Mutational analysis of a minibinder against a putative quinol monooxygenase

A helix-borne phenylalanine, the only aromatic residue of the binding site, formed a nonpolar patch with leucine and methionine side chains on the target, a putative quinol monooxygenase from Micrococcales. All structures and binding outcomes here were predictions, with no experimental measurements behind them.

Target sequence: MEHVDLIAAIDVTPGEVDAVRDLLAQYAEEVRSEAGNLRFEVYAADGEPSRILVVERYEDPAAFEVHLADPRNAAFNAALEDVLDGAGSRLTMLRRLV

Starting binder, 83 residues: SLFDEGEGEGEYDYTDEDIEELVKDIEDPDDAYILAAMLRAHREELKHAPPKLVKAALEKMAKDGNPNSIPNSPEFKALRAAR

The binder's second helix lay across target Phe64, Leu68, Leu91 and Met93, while a binder loop reached target Ala74, Ala78, Glu81 and Ser89. Each design was made from, and compared with, the best so far, called the reference. All mutations were in the binder.

Design 1. Asp31→Glu, Tyr33→Phe and Ile34→Thr altered the helix. Asp31 had no stable partner, Tyr33 touched target Phe64 and Met93, and Ile34 touched target Leu91 and Met93. The combination was expected to hurt. No reliable binding pose emerged, so contacts could not explain the result.

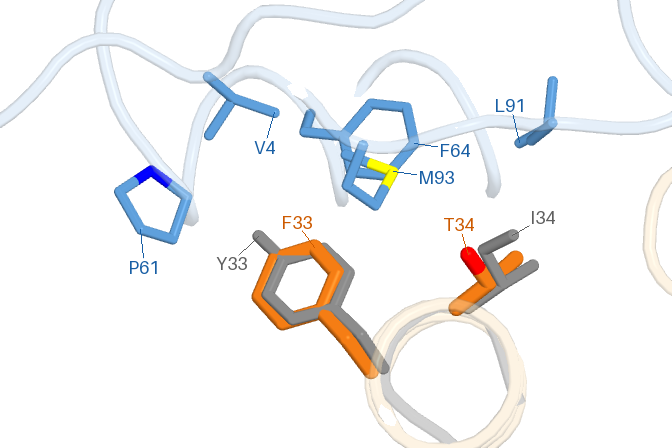
Tyr33→Phe and Ile34→Thr near target Phe64, Leu91 and Met93, with old side chains gray, new ones orange and target residues blue. These views use one predicted model apiece and draw its polar contacts as dashes; the description keeps to bonds found in a majority of the models.

Design 2. Ile70→Ala, Pro71→Ile and Asn72→Ile changed the loop. Ile70 made no lasting contact, Pro71 grazed target Ala74, and Asn72 hydrogen-bonded to that residue's backbone and touched target Ala78. These mutations were expected to help, and the design became the reference. Ala70 stayed out of contact, Ile71 rested on target Ala74, and Ile72 spanned target Ala74, Asn77, Ala78 and Glu81. Binder His42 also gained contact with target Ala69. Broader nonpolar packing over the small alanines probably outweighed the lost hydrogen bond.

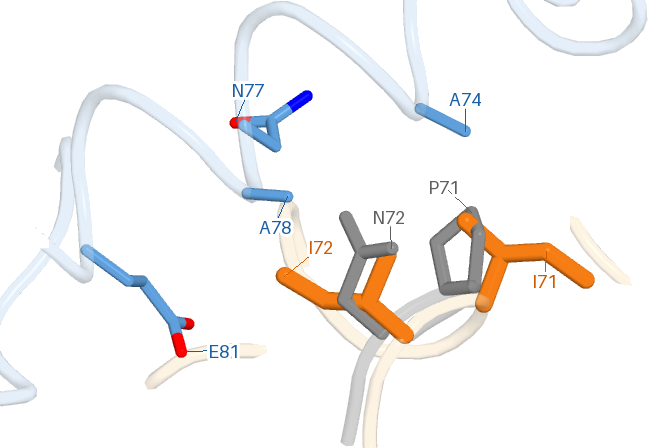
Asn72→Ile and Pro71→Ile beside target Ala74, Asn77, Ala78 and Glu81.

Design 3. Ala37→Glu replaced a methyl group lying against target Phe64, and Ile72→Leu reshaped the side chain spanning target Ala74 to Glu81. The pair was expected to hurt badly. Glu37 sat near target Glu65, suggesting charge repulsion, while Leu72 kept only target Asn77 and Ala78. Either change could have contributed.

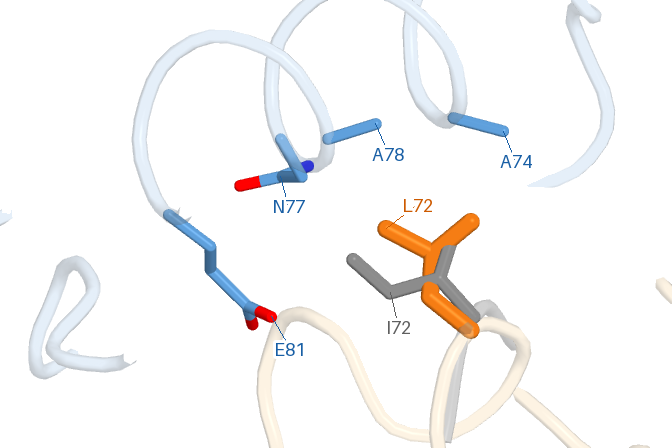
Ile72→Leu with target Ala74, Asn77, Ala78 and Glu81.

Design 4. Asp30→Leu was paired with Ser73→Ile. Asp30 had touched target Thr92 and Met93 and hydrogen-bonded to the Met93 backbone, whereas Ser73 had no regular partner. Together they were expected to hurt greatly, and the binder could not be placed with confidence. A leucine side chain cannot form hydrogen bonds, which offered one possible explanation.

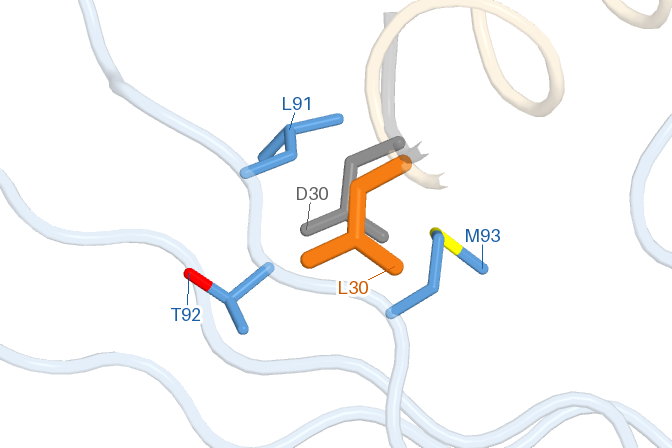
Asp30→Leu, laid onto the earlier design's pose, near target Leu91, Thr92 and Met93.

Design 5. Asp4→Gly changed a loop residue with no stable target contact, and Arg40→Lys changed one salt-bridged to target Glu65. Predicted binding was essentially unchanged, and the reference was retained. Lys40 still leaned on Glu65 without the salt bridge, and binder Asn66 gained a hydrogen bond to the target Ser89 backbone. The bridge appeared dispensable.

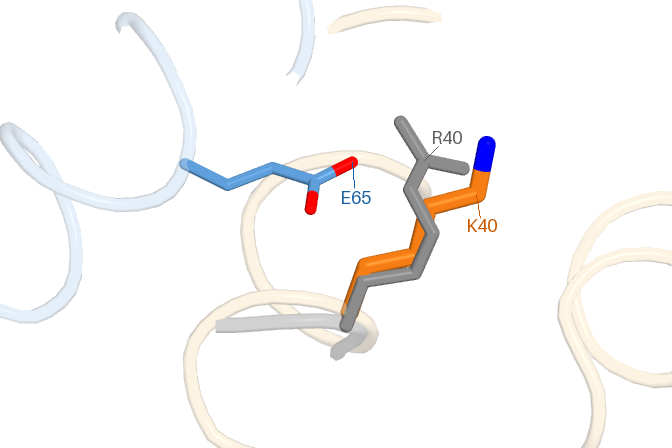
Arg40→Lys beside target Glu65.

Design 6. Tyr33→Glu, Met38→Leu and Asn68→Gln were combined. On the target, Tyr33 had contacted Phe64 and Met93, Met38 had met Leu68, and Asn68 had hydrogen-bonded to Ser89 and touched Leu91. The set was expected to hurt severely and gave no dependable pose. Placing a charge against the nonpolar patch was a plausible but unisolated cause.

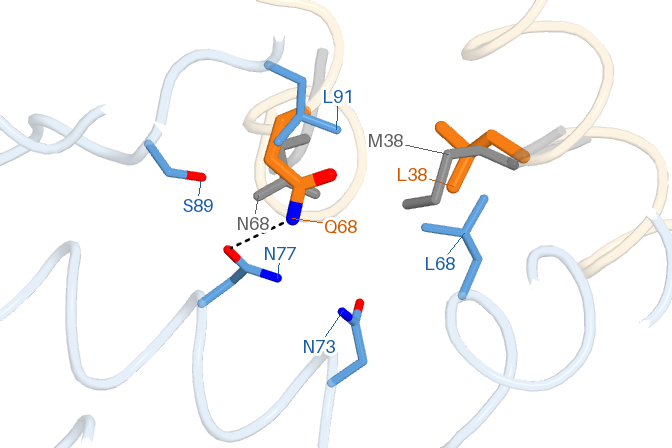
Asn68→Gln and Met38→Leu near target Leu68, Ser89 and Leu91.

Design 7. Tyr33→Arg removed the ring lying on target Phe64 and Met93, while Asn68→Gln lengthened the partner of target Ser89. This was expected to hurt. Gln68 bonded to the Ser89 backbone and still touched target Leu91, but Arg33 kept only Met93, and binder Ile34 lost the contact with Phe64 that it made in the reference. Uncovering the phenylalanine seemed the likelier cost.

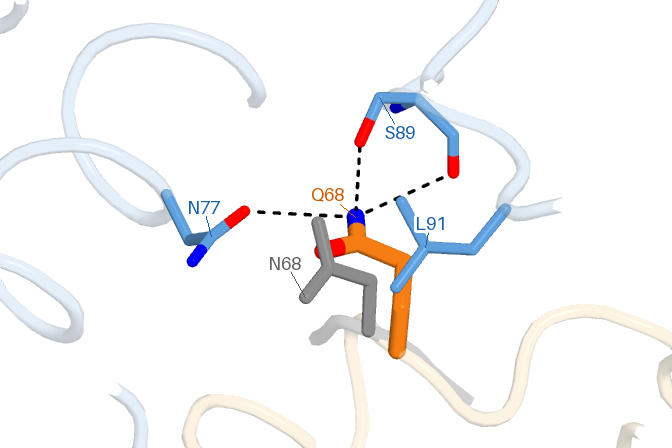
Asn68→Gln with target Asn77, Ser89 and Leu91.

Design 8. Arg40→Lys, Asn66→Asp and Ile72→Tyr affected, respectively, the salt bridge to target Glu65, a hydrogen bond to target Glu81 and the packing around target Ala78. They were expected to hurt considerably. Lys40 touched Glu65 without bridging, and Asp66 only brushed target Ser89 and Arg90, perhaps repelled by Glu81. Tyr72 bonded to the target Ala74 backbone but lost Ala78 and Glu81, suggesting that the ring fitted poorly.

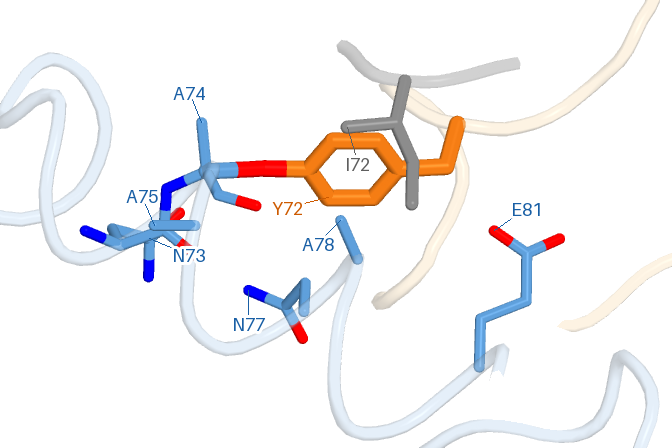
Ile72→Tyr beside target Ala74, Asn77, Ala78 and Glu81.

Design 9. His42→Asn accompanied the reversion Ile72→Asn. His42 had hydrogen-bonded to the target Leu68 backbone and touched target Ala69, and Ile72 had stretched from target Ala74 to Glu81. The mutations were expected to hurt. Asn42 found no steady partner and Asn72 held only Ala74. A new salt bridge from binder Asp31 to target Arg90 apparently did not compensate.

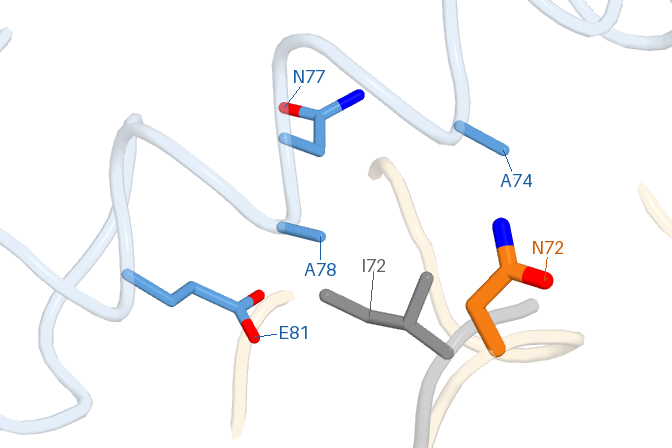
Ile72→Asn with target Ala74, Asn77, Ala78 and Glu81.

Design 10. Tyr33→His and Ala37→Leu changed residues resting on target Phe64, and Ser69→Asp changed a hydrogen-bond partner of target Glu81. Expected to hurt substantially, they left the pose uncertain. Crowding at Phe64 or repulsion from Glu81 was conceivable, but no contacts were available to confirm either.

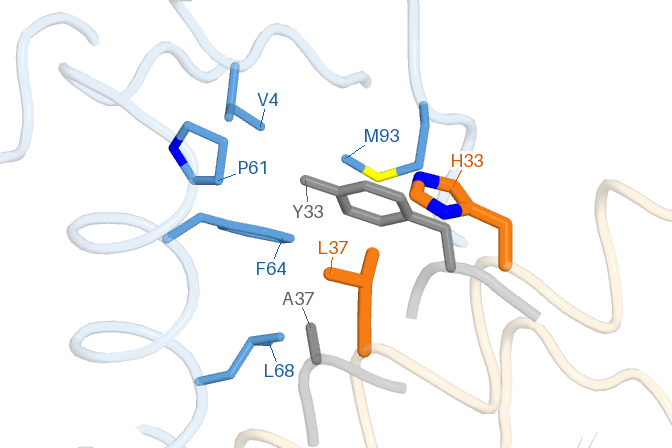
Ala37→Leu and Tyr33→His near target Phe64, Leu68 and Met93.

Design 11. Ile34→Ser and Ile72→Thr put small polar groups where isoleucines had covered target Phe64, Leu91 and Met93 and the target helix around Ala78. The exchange was expected to hurt. Ser34 merely skimmed Leu91 and Met93, and binder Met38 lost target Leu68. Thr72 hydrogen-bonded to target Glu81, which binder Ser69 no longer did, but gave up target Ala74. Reduced nonpolar burial was the probable cost.

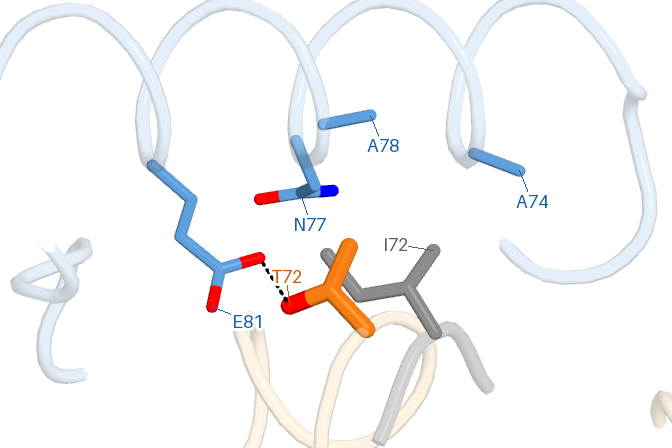
Ile72→Thr beside target Ala74, Asn77, Ala78 and Glu81.

Design 12. Ile34→Val, Met38→His and Ile72→Tyr altered contacts with the target's Phe64 patch, Leu68 and the Ala74 to Glu81 stretch, respectively. Jointly they were expected to hurt. Val34 reached only target Leu91, while His38 retained Leu68. Tyr72 hydrogen-bonded to target Asn73 but again lost target Ala78 and Glu81. Shape seemed to matter as well as hydrophobicity.

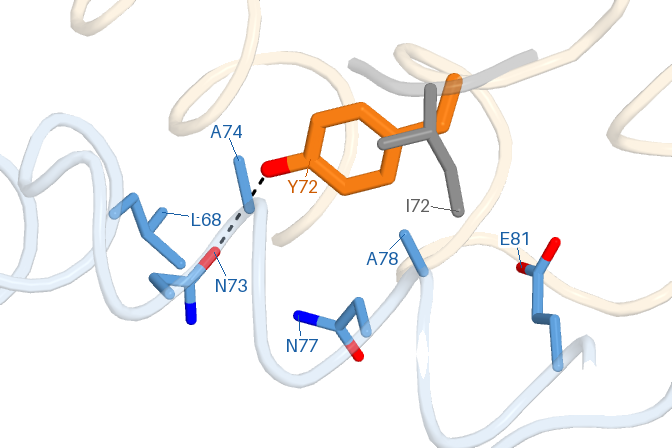
Ile72→Tyr with target Asn73, Ala74, Asn77, Ala78 and Glu81.

Design 13. Arg40→Lys, at the salt bridge to target Glu65, was joined by Asn68→Ser, at the residue bonded to target Ser89 and touching target Leu91. The pair was expected to help, and both mutations entered the reference. Lys40 stayed against Glu65 without the bridge. Ser68 kept Leu91 and hydrogen-bonded to both the backbone and side chain of Ser89, while binder Ser69 gained target Asn77. Because design 5 had carried Lys40 with little effect, the shorter serine was the likelier source of the gain.

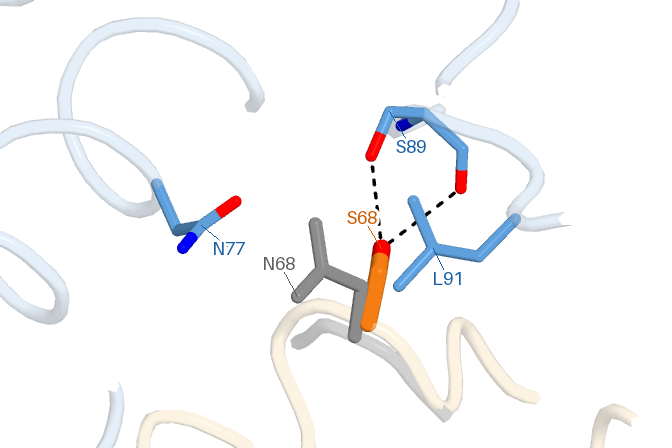
Asn68→Ser beside target Asn77, Ser89 and Leu91.

Design 14. Tyr33→His shrank the ring on target Phe64 and Met93, and Ser68→Pro replaced the new partner of target Ser89. These changes were expected to hurt sharply. His33 kept only Met93, Pro68 kept only target Leu91, and binder Asn66 lost hydrogen bonds to target Glu81 and the Gly86 backbone. Proline, which is rigid and cannot donate a hydrogen bond, may have disrupted the loop, adding to the loss at Phe64.

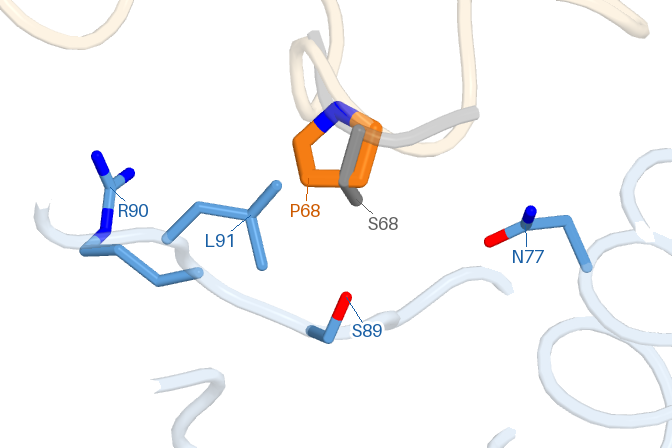
Ser68→Pro with target Asn77, Ser89, Arg90 and Leu91.

Design 15. Ile34→Ala and Ala37→Val redistributed bulk over target Phe64, while Ser69→Ala removed a hydroxyl at the hydrogen bond to target Glu81. The trio was expected to hurt heavily. With no trustworthy pose, the cause remained unresolved.

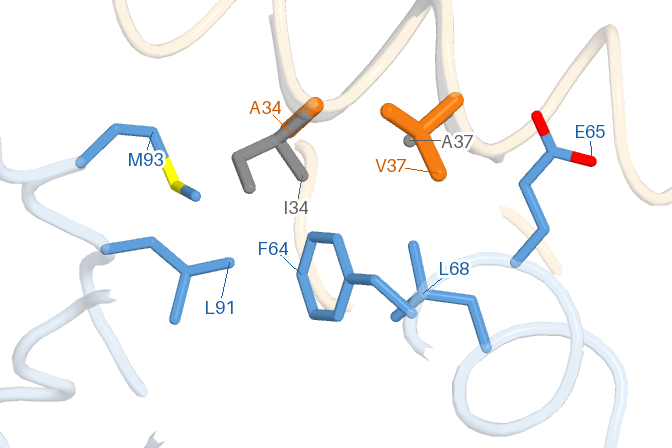
Ala37→Val and Ile34→Ala near target Phe64, Leu91 and Met93.

Design 16. Asp30→Thr, Lys40→Arg and Asn66→Phe were made together. On the target, Asp30 had bonded to the Met93 backbone, Lys40 had touched Glu65, and Asn66 had bonded to Glu81 and Gly86 while touching Ala87. The combination was expected to hurt greatly. Arg40 restored the salt bridge, but Thr30 made only glancing contacts, Phe66 kept just Ala87, and binder Ser69 lost its bond to Glu81. The missing hydrogen bonds probably dominated.

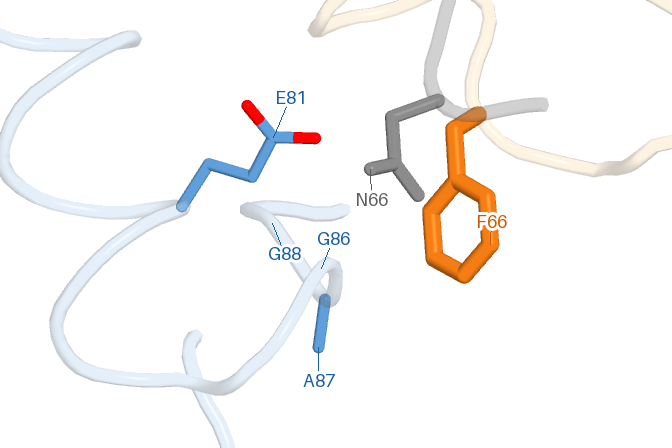
Asn66→Phe beside target Glu81, Gly86, Ala87 and Gly88.

Design 17. Asp30→Glu, Ser69→Asn and Ile71→Gln changed, respectively, the partners of target Thr92 and Met93, of target Asn77 and Glu81, and of target Ala74. They were expected to hurt severely. Glu30 preserved the aspartate's contacts, Asn69 moved to target Gly88, and Gln71 hydrogen-bonded to target Asn73. Binder Ile34 lost target Phe64 and Leu91, suggesting a shift that loosened the nonpolar core.

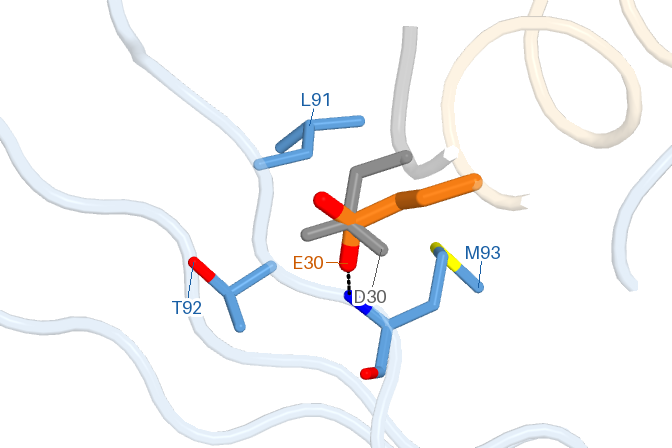
Asp30→Glu with target Leu91, Thr92 and Met93.

Design 13 was the best overall and was predicted to be far better than the start. It carried Arg40→Lys, Asn68→Ser, Ile70→Ala, Pro71→Ile and Asn72→Ile, and its interface was modelled with confidence.

Final sequence: SLFDEGEGEGEYDYTDEDIEELVKDIEDPDDAYILAAMLKAHREELKHAPPKLVKAALEKMAKDGNPSSAIISPEFKALRAAR

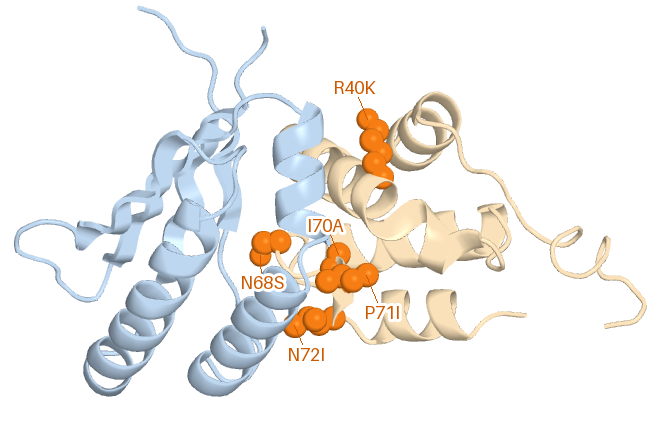
The final complex, with the target pale blue, the binder pale orange and side chains that differ from the start as orange spheres.

On the binder helix, the predictions favored aromatic Tyr33, branched Ile34 and small Ala37 over the target's Phe64 patch, with Met38 and Ala41 against target Leu68. Binder Asp30 and His42 flanked this core with hydrogen bonds to the target backbone, and either lysine or arginine at position 40 suited target Glu65. In the binder loop, they favored isoleucines at positions 71 and 72 against the target helix bearing Ala74, and compact polar residues, Asn66, Ser68 and Ser69, for bonding to target Glu81, Gly86 and Ser89.

Because mutations always came in groups, these individual preferences remained inferences. The predictions disfavored designs that replaced Tyr33 or Asp30, shrank Ile34, enlarged Ala37, reshaped Ile72, removed the loop's hydrogen bonds to target Glu81 and Ser89, or placed acidic side chains near target Glu65 or Glu81.